# Shaping a nanobody against a DUF4258 protein

How does a nanobody hold a surface where oily side chains lie beside charged ones? This site on a DUF4258 domain-containing protein from a Phycisphaerales bacterium mixes leucine, valine and aromatic rings with aspartate and arginine. Covering the first group is generally favorable, but covering the second strips away water whose hydrogen bonds need replacing.

Target sequence: MLRWMDLRFTQHAKDVIAERKIEVKWVERVLLAPQLVEDADDGLRHFFARILEREGRVLRVVVDPARDAWWVVTAFLDRRMKDRLP

Starting nanobody: QVQLQESGGGLVQPGGSLRLSCAASGSISSNDLMGWYRQAPGKQREPVAISMSASKILYAEPVKGRFTISRDNAQNKVYLQMNSLKPEDTAVYYCWLHIKGQTPPSWGQGTQVTVSS

Predicted starting complex, target first:
């Protein structure tokens, strides 16, 4: 699913995804099949879904929906969401 | 709670076209996320097209160039124009909508698309 032409990653997002051992295909899966989407006060959107490859932990993907593209700003496994998704 | 109803599915020959419609019970704004998903027999439901805004649309690779998502906010409808249909496009197609401030996202009940000789 590599052909998401308007989806971009900031350098910070690339660094933290690598450091946290998050696969880009998981980030893409969360954005394409989110279980929960929230709008934050700072204008960012947060997408959540469980990742079976990581014991069903919830991956949070944070997107800045800027005018010309959607930028992934950061991503992390969010332990506080453990019981908030099915 | 917004309710979604798909229509426009059916039987079509390879190379044919179909236009799916999704009627929403509430208003659709330019900031709502909308999408179409499909599920073939024995497979997991997969995304087909997602509209992140009026100008930002993501398509799954197998359908890019053949399918077009669009919306008509005045009629509270979302469409999927499917051209050059292939047997591997056979699936139940689901409309999906996330209205800002409403969680979880809404799903339609699905419409069957069958592409066969």
């Amino acid at each position: 699913m590599l052909r998401w032409m308007d989806l971009r990653f900031t350098q910070h997002a690339k660094d933290v995804i690598a450091e946290r051992k998050i696969e880009v295909k998981w980030v893409e899966r969360v954005l394409l099949a989110p279980q929960l989407v929230e709008d934050a006060d700072d204008g960012l959107r947060h997408f959540f879904a469980r990742i079976l490859e990581r014991e069903g932990r919830v991956l949070r993907v944070v997107v800045d929906p800027a005018r010309d593209a959607w930028w992934v700003v950061t991503a992390f496994l969010d332990r506080r969401m453990k019981d908030r998704l099915p | 709670q917004v309710q979604l109803q798909e229509s426009g599915g059916g039987l079509v020959q390879p190379g044919g076209s179909l236009r799916l419609s999704c009627a929403a019970s509430g208003s659709i704004s330019s900031n709502d996320l909308m999408g179409w998903y499909r599920q073939a027999p024995g497979k997991q439901r997969e995304p087909v097209a997602i509209s992140m805004s009026a100008s930002k649309i993501l398509y799954a690779e197998p359908v890019k160039g053949r399918f077009t998502i669009s919306r008509d906010n005045a009629q509270n409808k979302v469409y999927l124009q499917m051209n050059s249909l292939k047997p591997e496009d056979t699936a139940v197609y689901y409309c999906w909508l996330h209205i800002k401030g409403q969680t979880p996202p809404s799903w339609g009940q699905g419409t069957q698309v069958t592409v066969s000789s």

All structures and affinity effects here are computed, and none has been checked by experiment. Numbering runs sequentially along each chain, without an antibody scheme. Substitutions are always in the binder, and each candidate is built on and compared with the reference, the best design so far.

1. With p.Leu33Thr + p.Trp96Thr + p.Thr103Tyr, the predicted effect is negative. In the reference, Leu33 of CDR1 rests on target Phe47, while CDR3 residues Trp96 and Thr103 cover target Pro34 and Leu36. The candidate finds no reliable binding position. Shrinking two hydrophobic side chains may be the cost, although the substitutions cannot be separated.

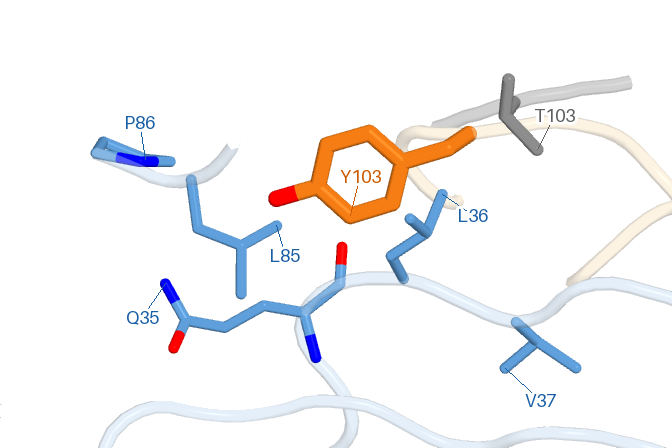
p.Thr103Tyr overlaid on the reference pose near target Gln35, Leu36 and Val37, with the old side chain gray, the new one orange and target residues blue. These views use one predicted model apiece and draw its polar contacts as dashes; the discussion ignores those that don't recur across predictions.

2. The pair p.Leu33Glu + p.Leu58Tyr is expected to reduce affinity. It puts a charge where the binder meets target Phe47, and a larger ring where CDR2 meets target Trp4 and Asp6. Again the placement is uncertain. A carboxylate is a poor partner for a phenyl ring, which may contribute.

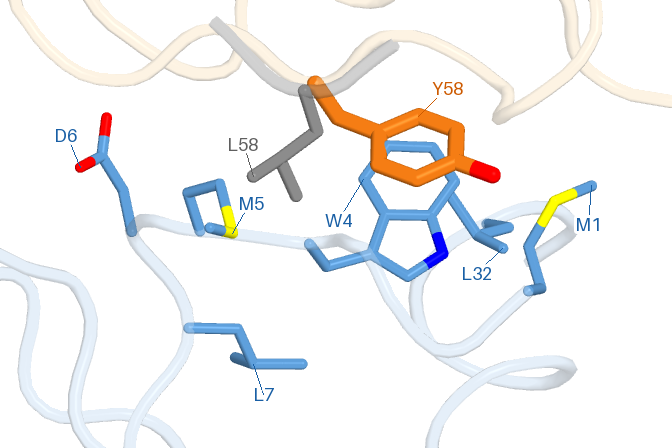
p.Leu58Tyr overlaid on the reference pose near target Trp4, Asp6 and Leu7.

3. In CDR2, p.Ile57His + p.Leu58Phe + p.Tyr59Trp leaves predicted affinity about level. Phe58 keeps target Trp4 and trades Asp6 for Trp70, Trp59 settles against target Met5, and His57 has no lasting contact. The rings seem to rearrange the packing without improving it, so the starting design remains the reference.

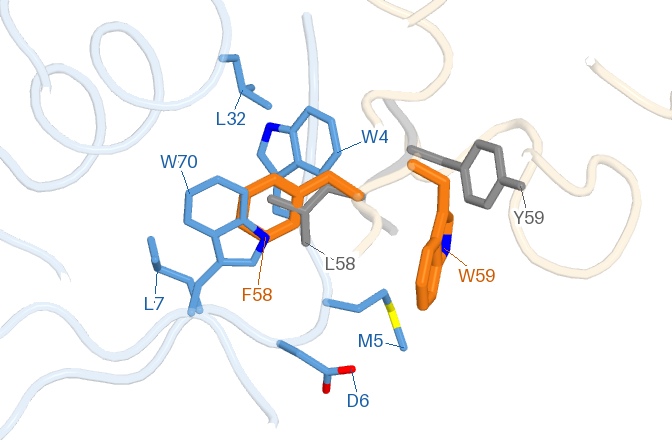
p.Leu58Phe and p.Tyr59Trp with target Trp4, Met5, Asp6 and Trp70.

4. The CDR3 pair p.Pro104Arg + p.Pro105Leu outperforms in silico by a wide margin and becomes the reference. Pro105 only grazed target Gln35, whereas Leu105 lies against target Pro34 and Val37. Position 104 has no steady contact before or after. The binder also shifts: Gly101 gains a backbone hydrogen bond to target Asp39, Leu58 moves from target Trp4 and Asp6 to Leu7, and Tyr37 loses its bond to the target backbone. Both added hydrophobic contact and a loop freed from two prolines could help.

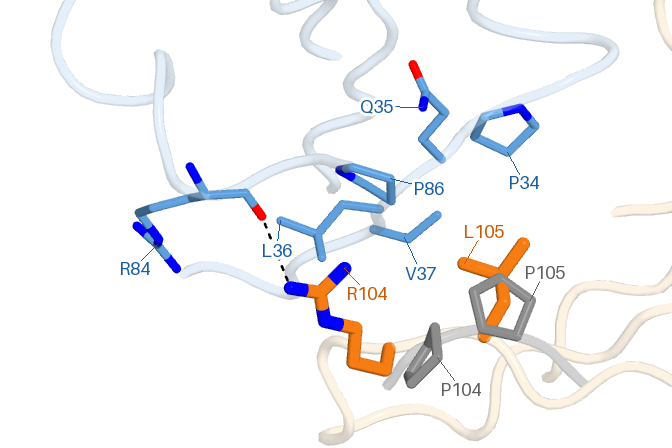
p.Pro105Leu and p.Pro104Arg with target Pro34, Gln35, Leu36 and Val37.

5. Combining p.Lys56His + p.Hiis98Gln + p.Thr103Val is predicted to destabilize the complex sharply. Lys56 in CDR2 lies along the target's Asp68, Ala69 and Trp70 and hydrogen-bonds to the backbone of Pro65 and Arg67. Histidine loses the Pro65 bond and Asp68 contact, perhaps for lack of reach. In CDR3, Gln98 lacks its predecessor's bond to target Asp39, while Val103 still covers target Leu36.

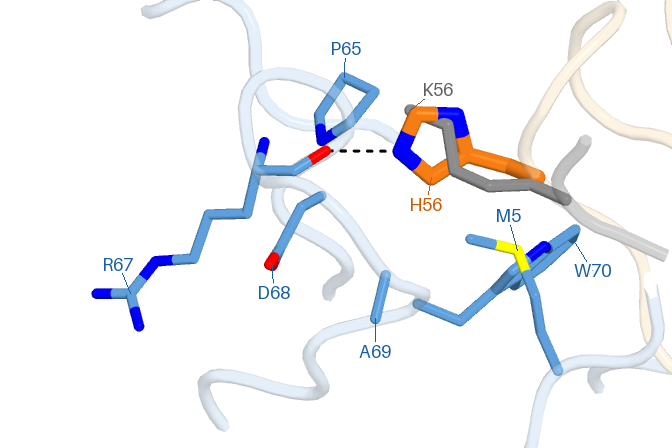
p.Lys56His beside the target loop containing Pro65, Arg67, Asp68 and Trp70.

6. Next, p.Met52Leu + p.Leu105Met underperforms in silico. In CDR2, Leu52 keeps target Pro65 and Trp70 but exchanges Val63 for Arg45. Met105 keeps target Pro34 but exchanges Val37 for Gln35. Each gives up a valine for a more polar neighbor, suggesting that shape matters even among similarly oily side chains.

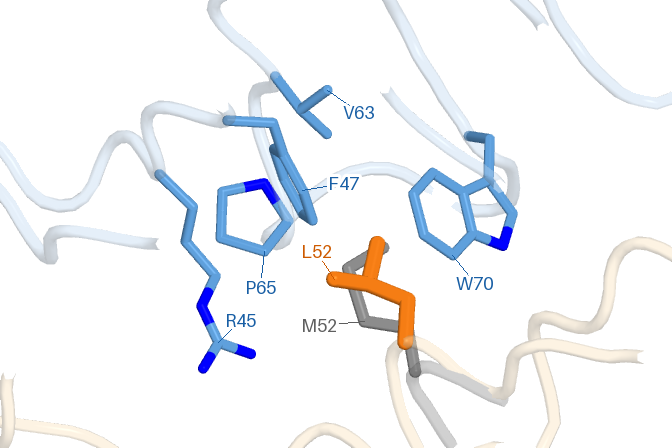
p.Met52Leu among target Arg45, Val63, Pro65 and Trp70.

7. For p.Leu33Asp + p.Met52Asp, the predicted effect is strongly negative. Binder Leu33 had covered target Val37, Arg45 and Phe47, and Met52 had covered target Val63, Pro65 and Trp70. No dependable pose emerges. Even with an arginine nearby, this largely nonpolar patch probably cannot repay the cost of dehydrating two carboxylates.

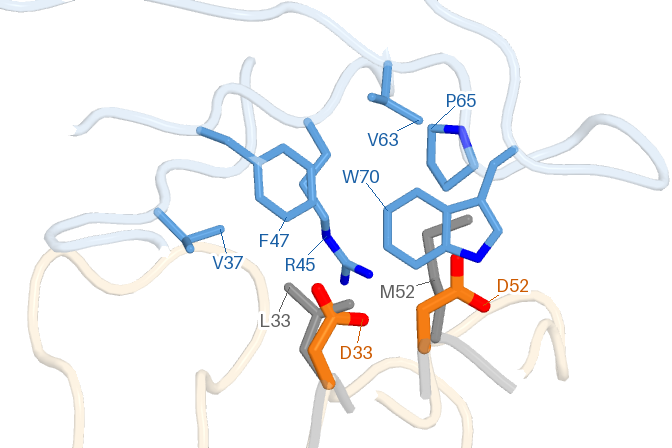
p.Leu33Asp and p.Met52Asp overlaid on the reference pose near target Arg45, Phe47, Val63 and Trp70.

8. The set p.Ile57Leu + p.His98Gln + p.Lys100Tyr is expected to enhance affinity and is carried forward. Gln98 now hydrogen-bonds to both Asp39 and Arg45 of the target, as suits an amide that can donate and accept. Tyr100 lies against the same pair, which lysine only brushed, while position 57 stays marginal. Gln98 made neither bond in candidate 5, so its role appears to depend on its surroundings.

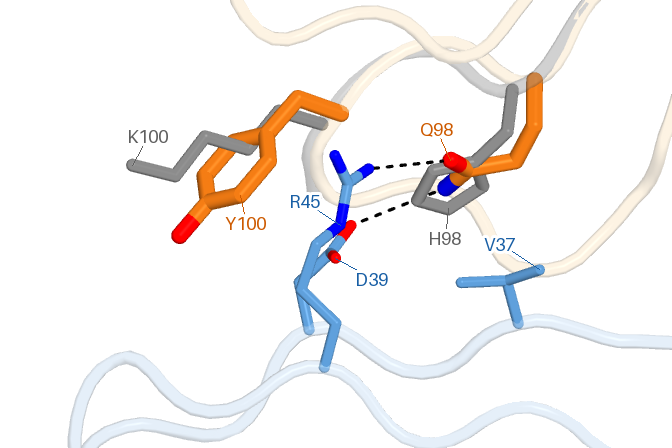
p.His98Gln and p.Lys100Tyr with target Val37, Asp39 and Arg45.

9. Introducing p.Tyr100Met + p.Thr103Gln is predicted to destabilize the complex. Met100 keeps target Arg45 but leaves Asp39, and binder Gln98 loses its bond to that aspartate too. Gln103 retains target Leu36, though Leu105 slips off target Pro34. A looser hold around the target's charged pair is a plausible cause.

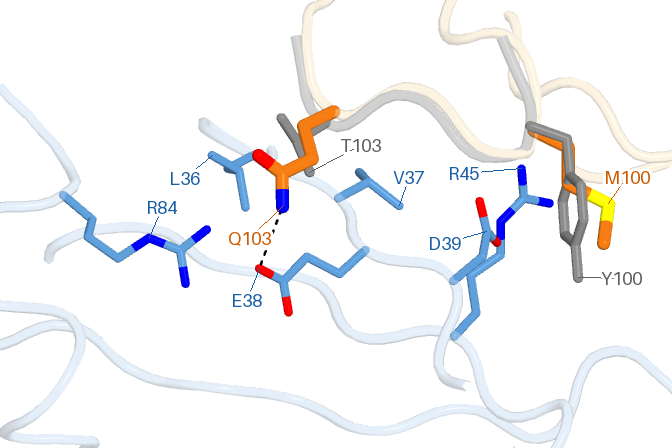
p.Thr103Gln and p.Tyr100Met with target Leu36, Asp39 and Arg45.

10. The triple p.Leu33Tyr + p.Ser55Trp + p.Lys56Val is expected to reduce affinity greatly. The model cannot place this binder with confidence. Ser55 had no stable contact to lose, but tyrosine may crowd the space beside target Phe47, and valine cannot supply lysine's side-chain hydrogen bonds to the target loop.

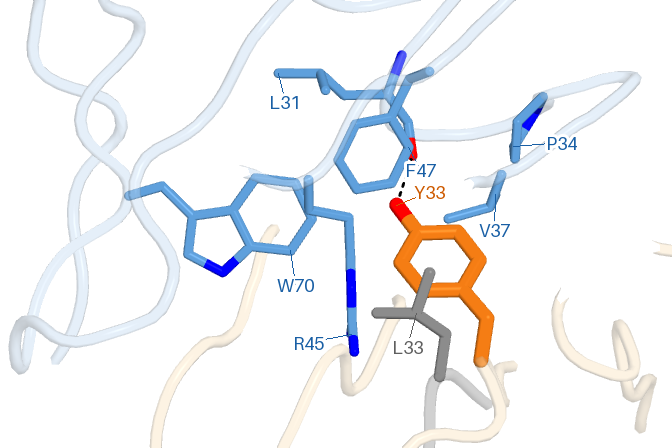
p.Leu33Tyr near target Val37, Arg45 and Phe47.

11. With p.Leu57Val + p.Leu58Ile, the candidate underperforms badly in silico. Position 57 still only skims target Trp70. Ile58 keeps that tryptophan but trades target Leu7 and Leu31 for Met5 and Leu32. These contacts hardly explain so large a drop, though two adjacent side chains branching close to the backbone might strain CDR2.

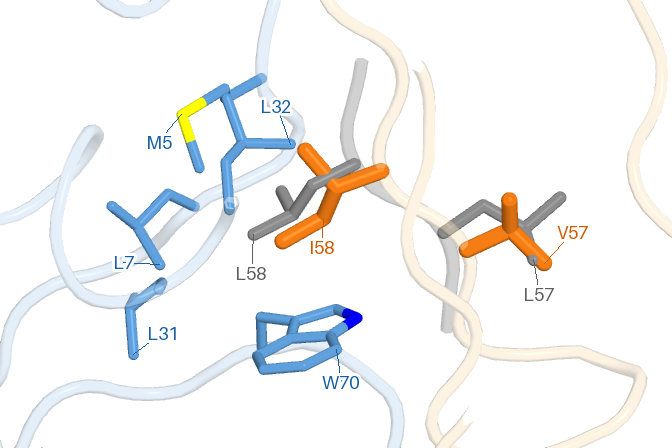
p.Leu58Ile and p.Leu57Val with target Met5, Leu7, Leu31, Leu32 and Trp70.

12. The predicted effect of p.Asn31Arg + p.Met34Ala + p.Leu105Pro is large and negative. Restoring proline removes the packing of position 105 on target Pro34 and Leu36, and the pose shifts. In CDR1, Arg31 gives up the backbone bond to target Arg45 and forms a salt bridge with target Asp39, but sits close to Arg45's like charge. Position 34 has no steady target contact in either design.

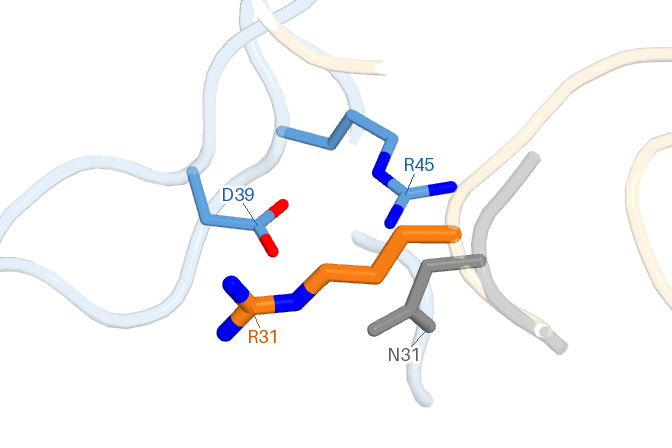
p.Asn31Arg with target Asp39 and Arg45, the reference binder overlaid on the new pose.

13. Together, p.Asn31Ser + p.Tyr100Lys + p.Thr103Ser is roughly neutral in silico, and the reference stays. Ser31 preserves the backbone bond to target Arg45. Lys100 touches target Asp39 but not Arg45, while Ser103 keeps target Leu36 and adds a backbone bond to Val37. Loss and gain may cancel.

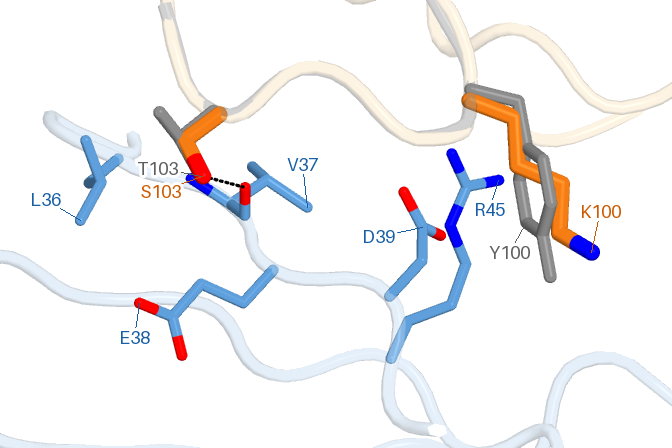
p.Thr103Ser and p.Tyr100Lys with target Leu36, Val37, Asp39 and Arg45.

14. The combination p.Tyr59Trp + p.Gln98His + p.Tyr100Glu is expected to reduce affinity. His98 bonds to target Asp39 but not Arg45, and Glu100 has little contact with either, perhaps because the aspartate repels it. Added packing, including Trp59 on target Arg3 and Trp4, apparently fails to compensate.

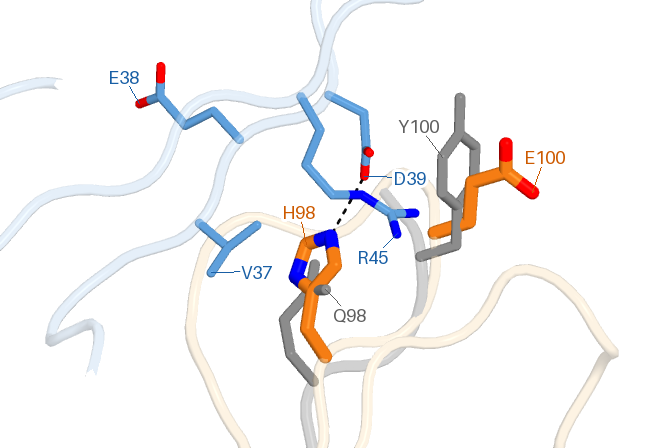
p.Gln98His and p.Tyr100Glu with target Val37, Asp39 and Arg45.

15. The pair p.Leu33Ile + p.Tyr59Phe is predicted to stabilize the complex, making it the new reference. Ile33 meets the same target residues as leucine: Val37, Arg45 and Phe47. Phe59 rests on target Trp4, where tyrosine had only glanced off target Leu2 and Leu32, although Leu105 loses target Pro34. Subtly better hydrophobic fit at either substituted position could account for the gain.

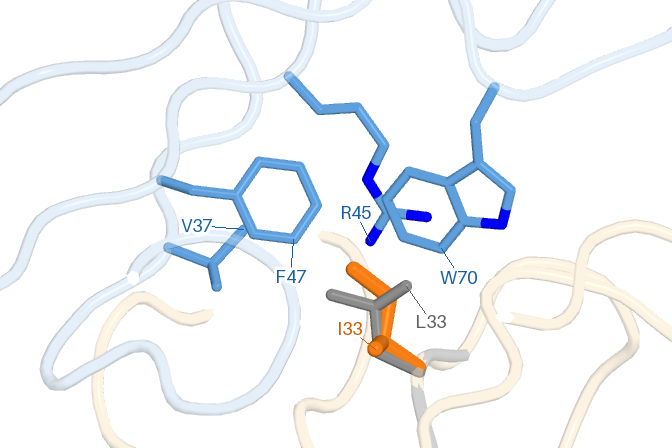
p.Leu33Ile with target Val37, Arg45 and Phe47.

16. For p.Asn31Ser + p.Lys56Asp + p.Tyr100Arg, the predicted effect is steeply negative. Ser31 again keeps the backbone bond. Asp56 abandons the target loop from Pro65 to Trp70, instead touching target Met5 and forming a salt bridge with Arg3. Arg100 brings positive charge close to target Arg45. One new ion pair seems a poor exchange for the lost loop contacts and likely repulsion.

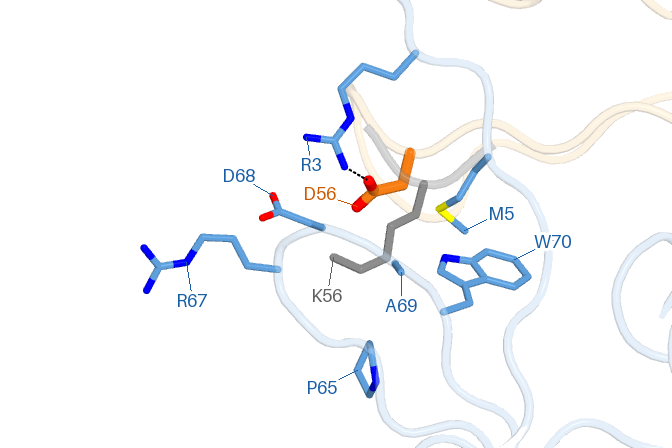
p.Lys56Asp with target Arg3, Met5, Pro65, Arg67 and Trp70.

17. The set p.Asn31Arg + p.Met34Ala + p.Ser51Gly outperforms in silico and becomes the reference. Arg31 keeps the backbone bond to target Arg45, and Leu105 regains target Pro34. Positions 34 and 51 make no steady target contact, so any effect of theirs is probably indirect. Two of these substitutions also appeared in candidate 12, which points to Pro105 as the likely problem there, though other positions differ too.

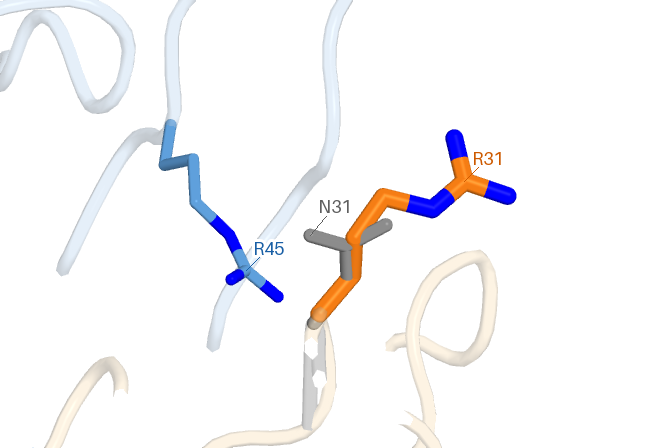
p.Asn31Arg beside target Arg45.

Candidate 17 is the best design overall, combining the substitutions of candidates 4, 8, 15 and 17. It has a confidently modeled interface and is expected to bind much more strongly than the starting nanobody.

Final sequence: QVQLQESGGGLVQPGGSLRLSCAASGSISSRDIAGWYRQAPGKQREPVAIGMSASKLLFAEPVKGRFTISRDNAQNKVYLQMNSLKPEDTAVYYCWLQIYGQTRLSWGQGTQVTVSS

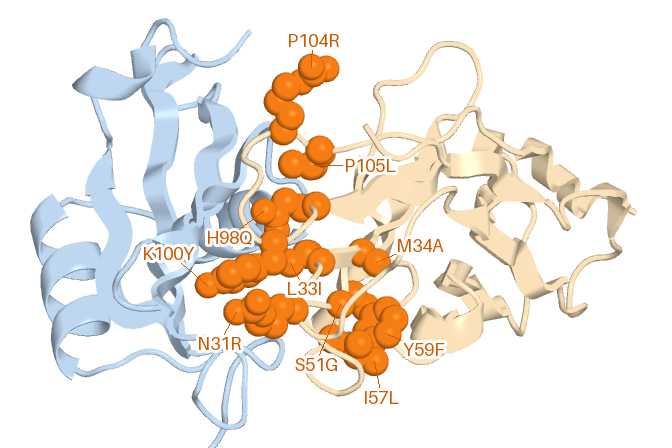
The final complex, with the target pale blue, the binder pale orange and side chains that differ from the start as orange spheres.

What does this target want? The predictions favor well-fitted hydrophobic side chains across its nonpolar surface: binder Ile33 on target Phe47, Met52 on target Val63, Pro65 and Trp70, Leu58 on target Leu7 and Trp70, and Trp96 and Leu105 on target Pro34. Framework Pro47 and CDR2 Ile50 add cover over target Leu32.

Polar contacts appear to need reach and balance. Binder Lys56 follows the target loop and bonds to its backbone, and every candidate replacing it fares far worse in silico. At the target's Asp39 and Arg45, the models favor a neutral amide at binder position 98 with tyrosine at 100, although lysine at 100 is tolerated in one combination. Position 31 binds through its backbone and accepts varied side chains, while threonine or serine at 103 covers target Leu36.

The predictions argue against acidic residues at binder positions 33, 52 and 56, threonine or tyrosine at 33, glutamate or arginine at 100, proline at 105, and valine at 57 paired with isoleucine at 58. A new salt bridge is no guarantee of better predicted affinity. Because substitutions always come in groups here, each single-position preference remains an inference.